Side-chain changes in a minibinder against a plasmid stabilization protein

The starting design was an 88-residue minibinder that laid a sheet of five strands against a largely helical surface of its target, a plasmid stabilization protein from Campylobacterota.

Target sequence: MNIEKSKDYERTFKRITKRYILTCENIESTIELFKTDSSNQKLQFKKIQCKHDKNRHSIRIPNTQYRILISIDENVAVLQCICDHDEYSMRNKRC

Starting binder sequence: GNEYLIEEGPNFIEAILEIDGNLFTLNIYYDYEKKEFEFYLFDSKIDEEKEVTKKEAISLAKKLFKEAGKEKGKKRFLKLAKELLASF

This is the structural model for those sequences.
Amino acid sequence: MNIEKSKDYERTFKRITKRYILTCENIESTIELFKTDSSNQKLQFKKIQCKHDKNRHSIRIPNTQYRILISIDENVAVLQCICDHDEYSMRNKRC
Amino acid sequence: GNEYLIEEGPNFIEAILEIDGNLFTLNIYYDYEKKEFEFYLFDSKIDEEKEVTKKEAISLAKKLFKEAGKEKGKKRFLKLAKELLASF
């Protein structure tokens, strides 16, 4: 699984780390776990019904209310953003 | 309909607005190391974040909440922004 990062992911990563909400290590270890063991129950890896992105998925950053939204196509996972529970709900409502 | 979220912490306040399928994020952030406020607008339509001035951030807040039709959200955001800006 090859990982790519969107501009919005980079923006939300910077936002969350600059606010000291999560460390870079928290986020990066979650991505590494996804790459090595995507079925790990701590990730709650699941597909989201999304009109404009039929391959939209999410993973949970373990022990937090934060999620990483992911678009998966073949062997490439594009990280789309890091968001909390409320923003996740808002973004998914009209995706 | 249009939606919004307001999120706050000790050194930030952020409005996330969904207007006609586009996301706008207006962020007021105090950097403890620089001892400065920073202000950002993110526009999902062009996938771009721009640093703005304090005056621009307040003007954008009024404009975006008016465009979203969310007067209650506007009042709450401006109140919280005033409190944050006065805290440092």

All structures and binding outcomes described here were computed, not measured.

Much of the sheet faced a basic helix bearing target residues K7, R11, R15, K18 and R19, where binder E14 formed salt bridges with R15 and R19. Binder L5, I16 and L23 gathered around target M90 on another helix, while binder E7 lay near the like-charged target residues D84 and E87. Each step altered the parent sequence, meaning the best design up to that point.

The first step, D to Y at position 47, was predicted to diminish binding sharply. The aspartate had rested against target K7, and with tyrosine the binder could not be placed reliably. A small acid may suit that lysine better than a bulky ring does. The change was dropped.

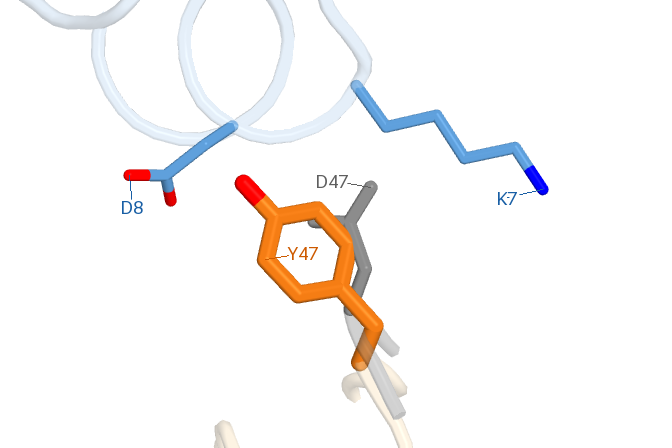
D to Y at position 47, with the old side chain in gray, the new one in orange, and target K7 and D8 in blue. Here and below, any dashes link polar atoms that lie close in one sampled model; the description keeps to bonds found in a majority of the models.

Changing E to I at position 14 together with D to Q at position 47 greatly diminished predicted binding. The pair removed the acids facing target R15, R19 and K7, and no dependable binding arrangement emerged. Lost charge pairing was a plausible cause, though neither change could be blamed alone.

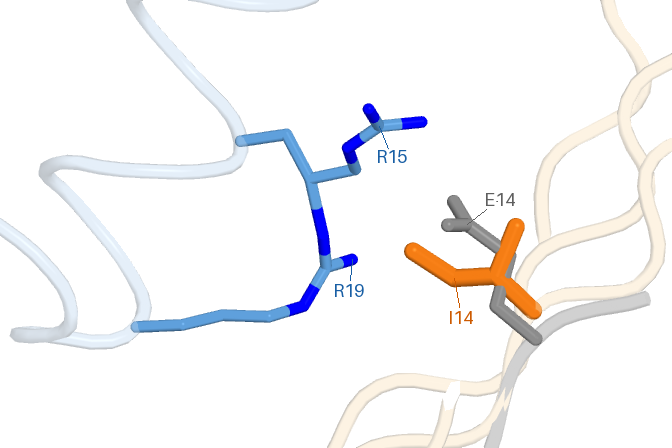
E to I at position 14, shown with target R15 and R19.

Next came E to W at position 14 alone, and predicted binding again fell steeply. The binder's placement was uncertain, leaving no new contacts to inspect. Tryptophan cannot reproduce the glutamate's salt bridges to target R15 and R19, and its bulk may also have been unwelcome.

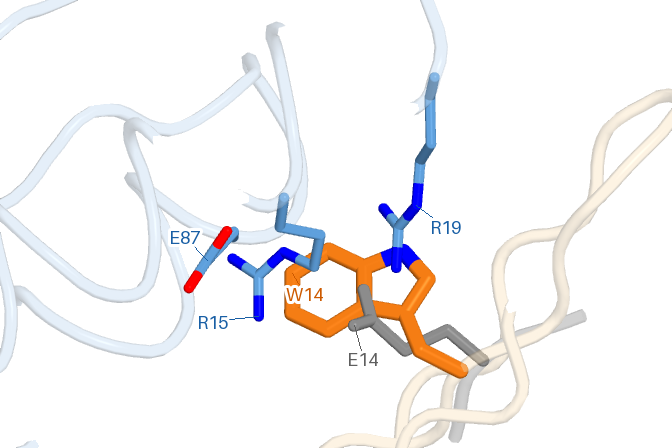
E to W at position 14, shown with target R15, R19 and E87.

A change of T to E at position 25 was predicted to boost binding strongly. The threonine, on the third strand, had only grazed target R11 and R15. Glutamate formed salt bridges with both and with target R91, apparently supplying the reach and charge that this arginine cluster favored. Some contacts shifted elsewhere: binder F12 gained target I21, while binder E38 lost its bridge to target K18. This variant became the parent sequence.

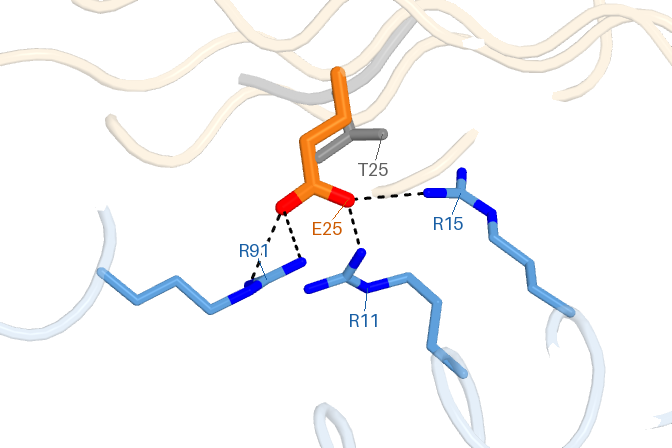
T to E at position 25, shown with target R11, R15 and R91.

The following step combined F to Q at position 12 with Y to K at position 40, and was expected to diminish binding severely. The phenylalanine had lain against target R19 and I21, and the tyrosine had lightly brushed target K14 and R15. The variant had no trustworthy placement. Losing a packing ring or adding positive charge beside basic residues could each have been responsible.

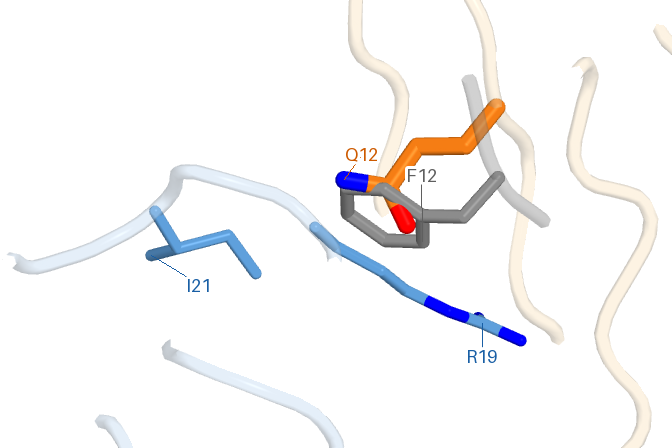
F to Q at position 12, shown with target R19 and I21.

With E to K at position 7, predicted binding received a clear boost. On the first strand, the glutamate had sat close to target D84 and E87, whereas the lysine made a salt bridge with D84. A likely repulsion had become an attraction, suggesting that this acidic patch needed the opposite charge from much of the site. The lysine was carried forward.

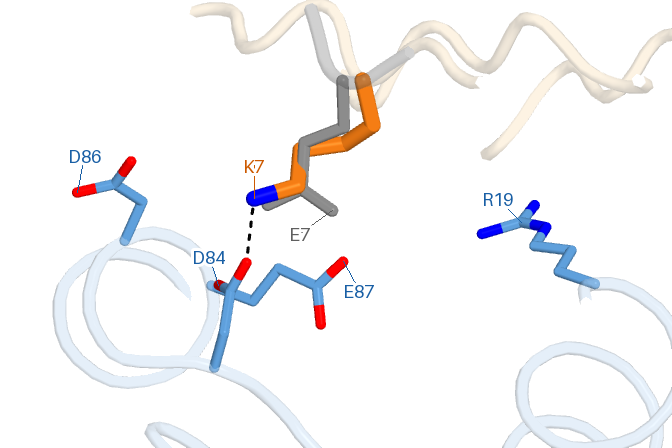
E to K at position 7, shown with target R19, D84, D86 and E87.

Together, L to Y at position 5 and F to V at position 42 were predicted to diminish binding greatly. The leucine had touched target D86, E87 and M90, but tyrosine kept only D86. Valine still met target R11, as phenylalanine had, while binder D47 lost a salt bridge with target K7. Poorer packing around M90 may have mattered, although the two changes were not separated.

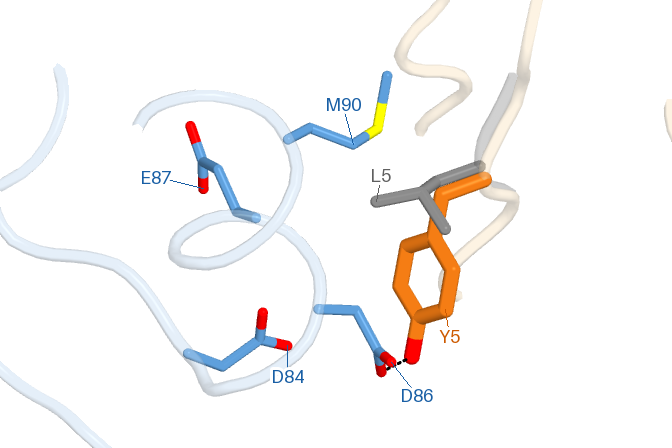
L to Y at position 5, shown with target D84, D86, E87 and M90.

Changing Y to R at position 29 left predicted binding about the same. Arginine preserved the tyrosine's contact with target K18 but brought a like charge beside it, and binder D31 lost its bridge to that lysine. The contacts did not explain why this cost so little. The parent sequence was retained.

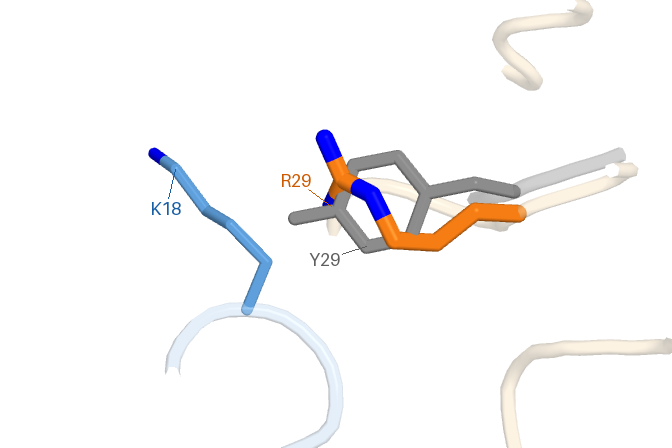
Y to R at position 29, shown with target K18.

At position 42, F to P was predicted to diminish binding by a wide margin. The ring had leaned on target R11, whereas proline made no lasting contact, and binder D47 lost its backbone hydrogen bond and salt bridge to target K7. Proline lacks an amide hydrogen and restricts the backbone, so it may also have distorted the fourth strand.

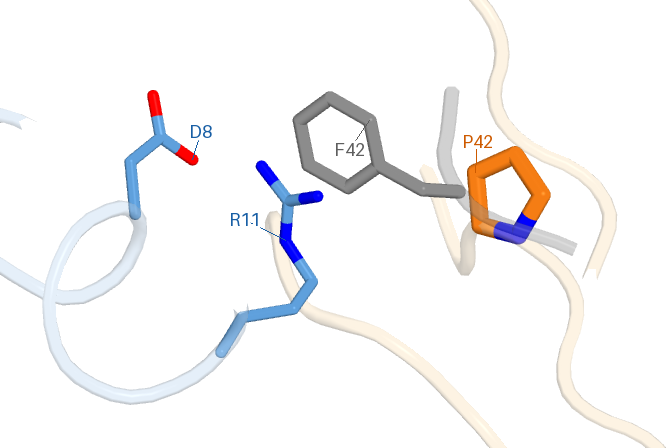
F to P at position 42, shown with target D8 and R11.

The step from E to K at position 14 heavily diminished modelled binding. Lysine gained a salt bridge with target E87, but gave up those with target R15 and R19 and placed a positive charge near R19. At this position the arginines seemed to count for more than the neighboring acid.

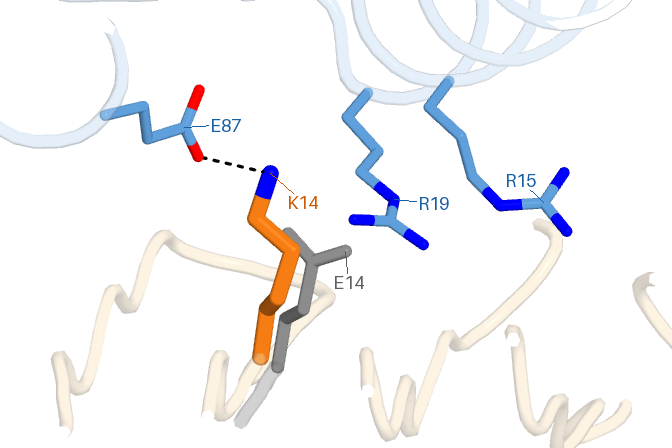
E to K at position 14, shown with target R15, R19 and E87.

After F to Y at position 12, predicted binding was essentially unchanged. Tyrosine covered target R19 and I21 just as phenylalanine had, suggesting that the ring did the work and the hydroxyl added little. Phenylalanine stayed.

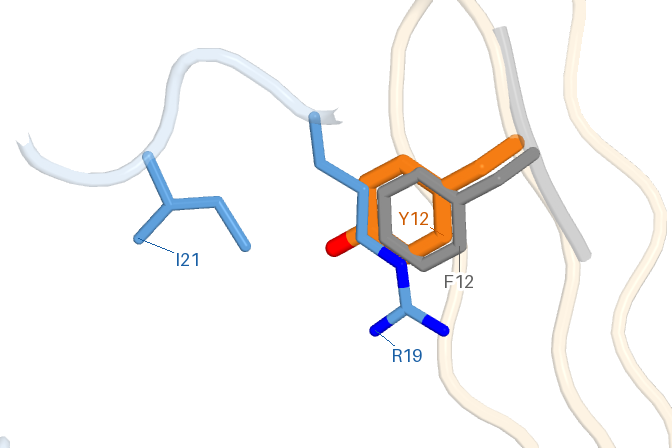
F to Y at position 12, shown with target R19 and I21.

Pairing Y to D at position 29 with F to W at position 42 was predicted to boost binding greatly. Position 29 exchanged its contact with target K18 for a salt bridge with target R19, and the larger ring at 42 spanned target D8 as well as R11. Binder K7 and E49 gained bridges to target E87 and R11 respectively, while binder E14 lost its bridge to target R15. Charge pairing, broader packing or both could have produced the gain. Both changes entered the parent sequence.

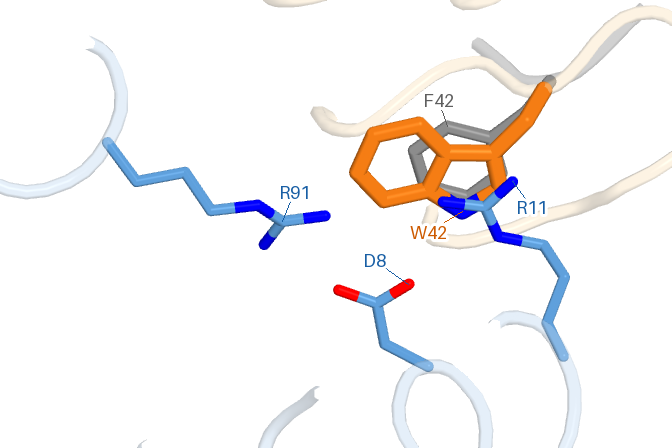
F to W at position 42, shown with target D8, R11 and R91.

A change of E to D at position 3 made little difference to predicted binding. The shorter acid gave up a salt bridge with target K93 and settled against target M90. Binder E18 picked up K93, which may have compensated. The change was not kept.

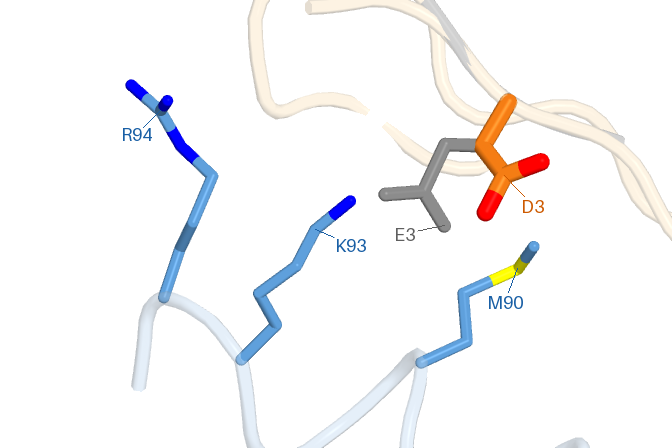
E to D at position 3, shown with target M90, K93 and R94.

With Y to E at position 40, computed binding held level. The tyrosine had rested on target R15, while glutamate only skimmed target K14. An acid near basic residues apparently offered no net benefit without a salt bridge, and the tyrosine remained.

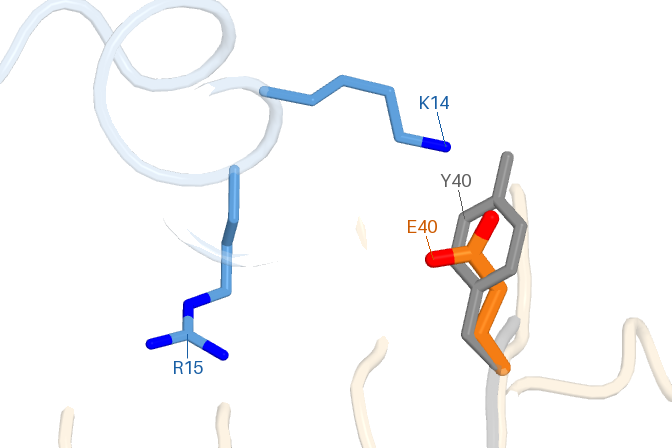
Y to E at position 40, shown with target K14 and R15.

Changing N to Y at position 11 was predicted neither to boost nor to diminish binding appreciably. This loop asparagine had made only glancing contact with target K18 and R19, and tyrosine found no stable partner. Binder Y32 lost touch with target Y20 at no evident cost. The parent sequence stood.

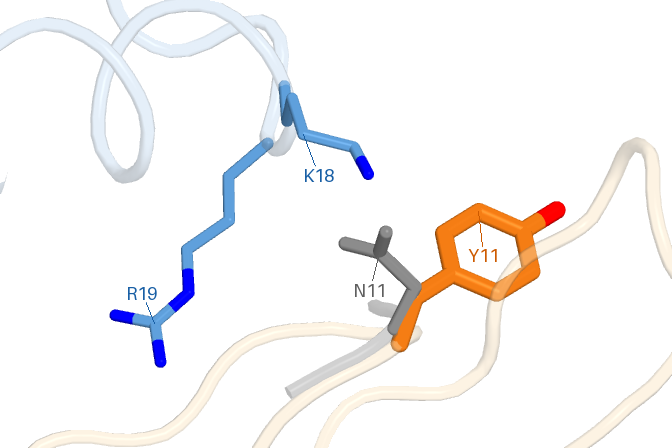
N to Y at position 11, shown with target K18 and R19.

At position 48, E to M had no appreciable effect on predicted binding. The glutamate, on the fifth strand, had scarcely reached target K7, and methionine made no persistent contact, so the position appeared peripheral. The change was set aside.

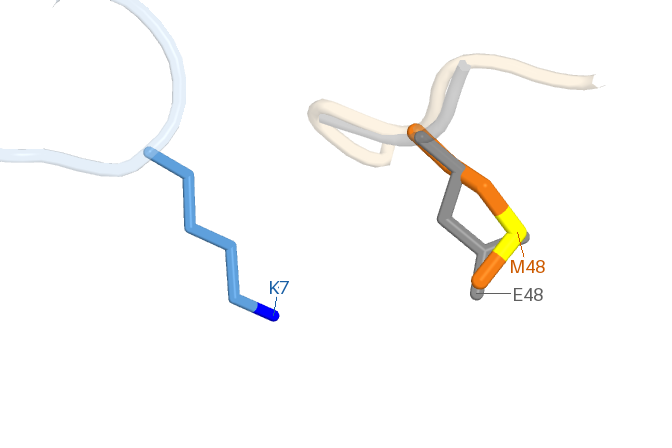
E to M at position 48, shown with target K7.

The change of E to H at position 14 left expected binding much as it was. Histidine replaced the salt bridge to target R19 with a hydrogen bond and removed a like charge near target E87, though binder K7 lost its bridge to E87. A polar link to R19 may have sufficed now that binder D29 also engaged it. The glutamate was retained.

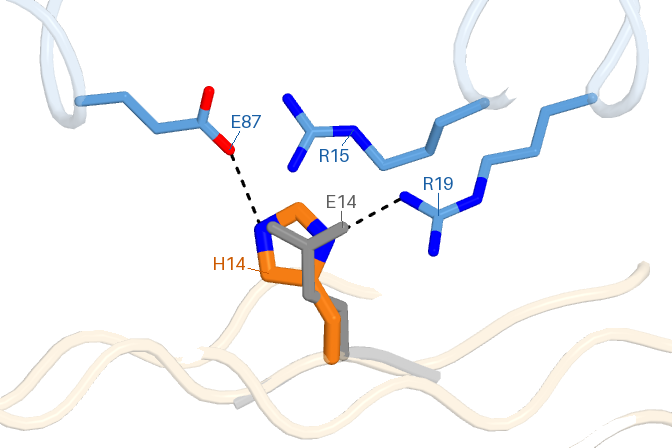
E to H at position 14, shown with target R15, R19 and E87.

The best design overall carried E to K at position 7, T to E at position 25, Y to D at position 29 and F to W at position 42. It was predicted to bind far better than the start, with a confidently modelled interface.

Final binder sequence: GNEYLIKEGPNFIEAILEIDGNLFELNIDYDYEKKEFEFYLWDSKIDEEKEVTKKEAISLAKKLFKEAGKEKGKKRFLKLAKELLASF

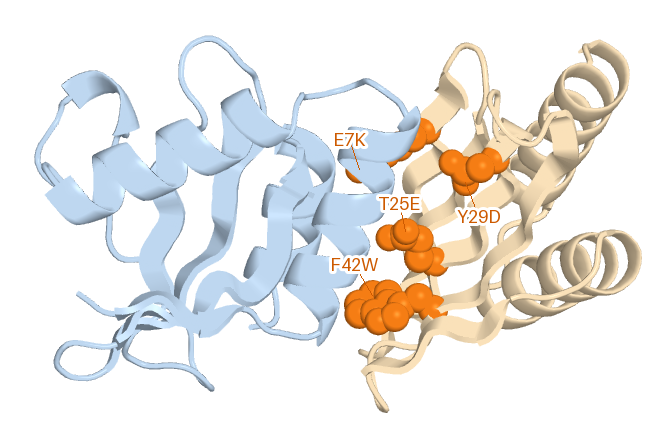
The whole final complex, with the target in pale blue, the binder in pale orange and the side chains that differ from the start as orange spheres.

The predictions favored a binder that matched the target's charge patch by patch: acids at binder positions 25 and 29 for target R11 and R19, and a lysine at position 7 for target D84 and E87. Position 14 suited a polar partner for target R19, either glutamate or, with D29 present, histidine. The favored packing came from an aromatic ring at 12 against target R19 and I21, a large ring at 42 against target R11, and aliphatic side chains at 5, 16 and 23 around target M90. Binder D29 and W42 were assessed only together, however, and positions 16 and 23 were never varied. The predictions argued against lysine or tryptophan at 14, proline at 42 and tyrosine at 47, and offered no gain from the changes tried at the peripheral positions 11 and 48.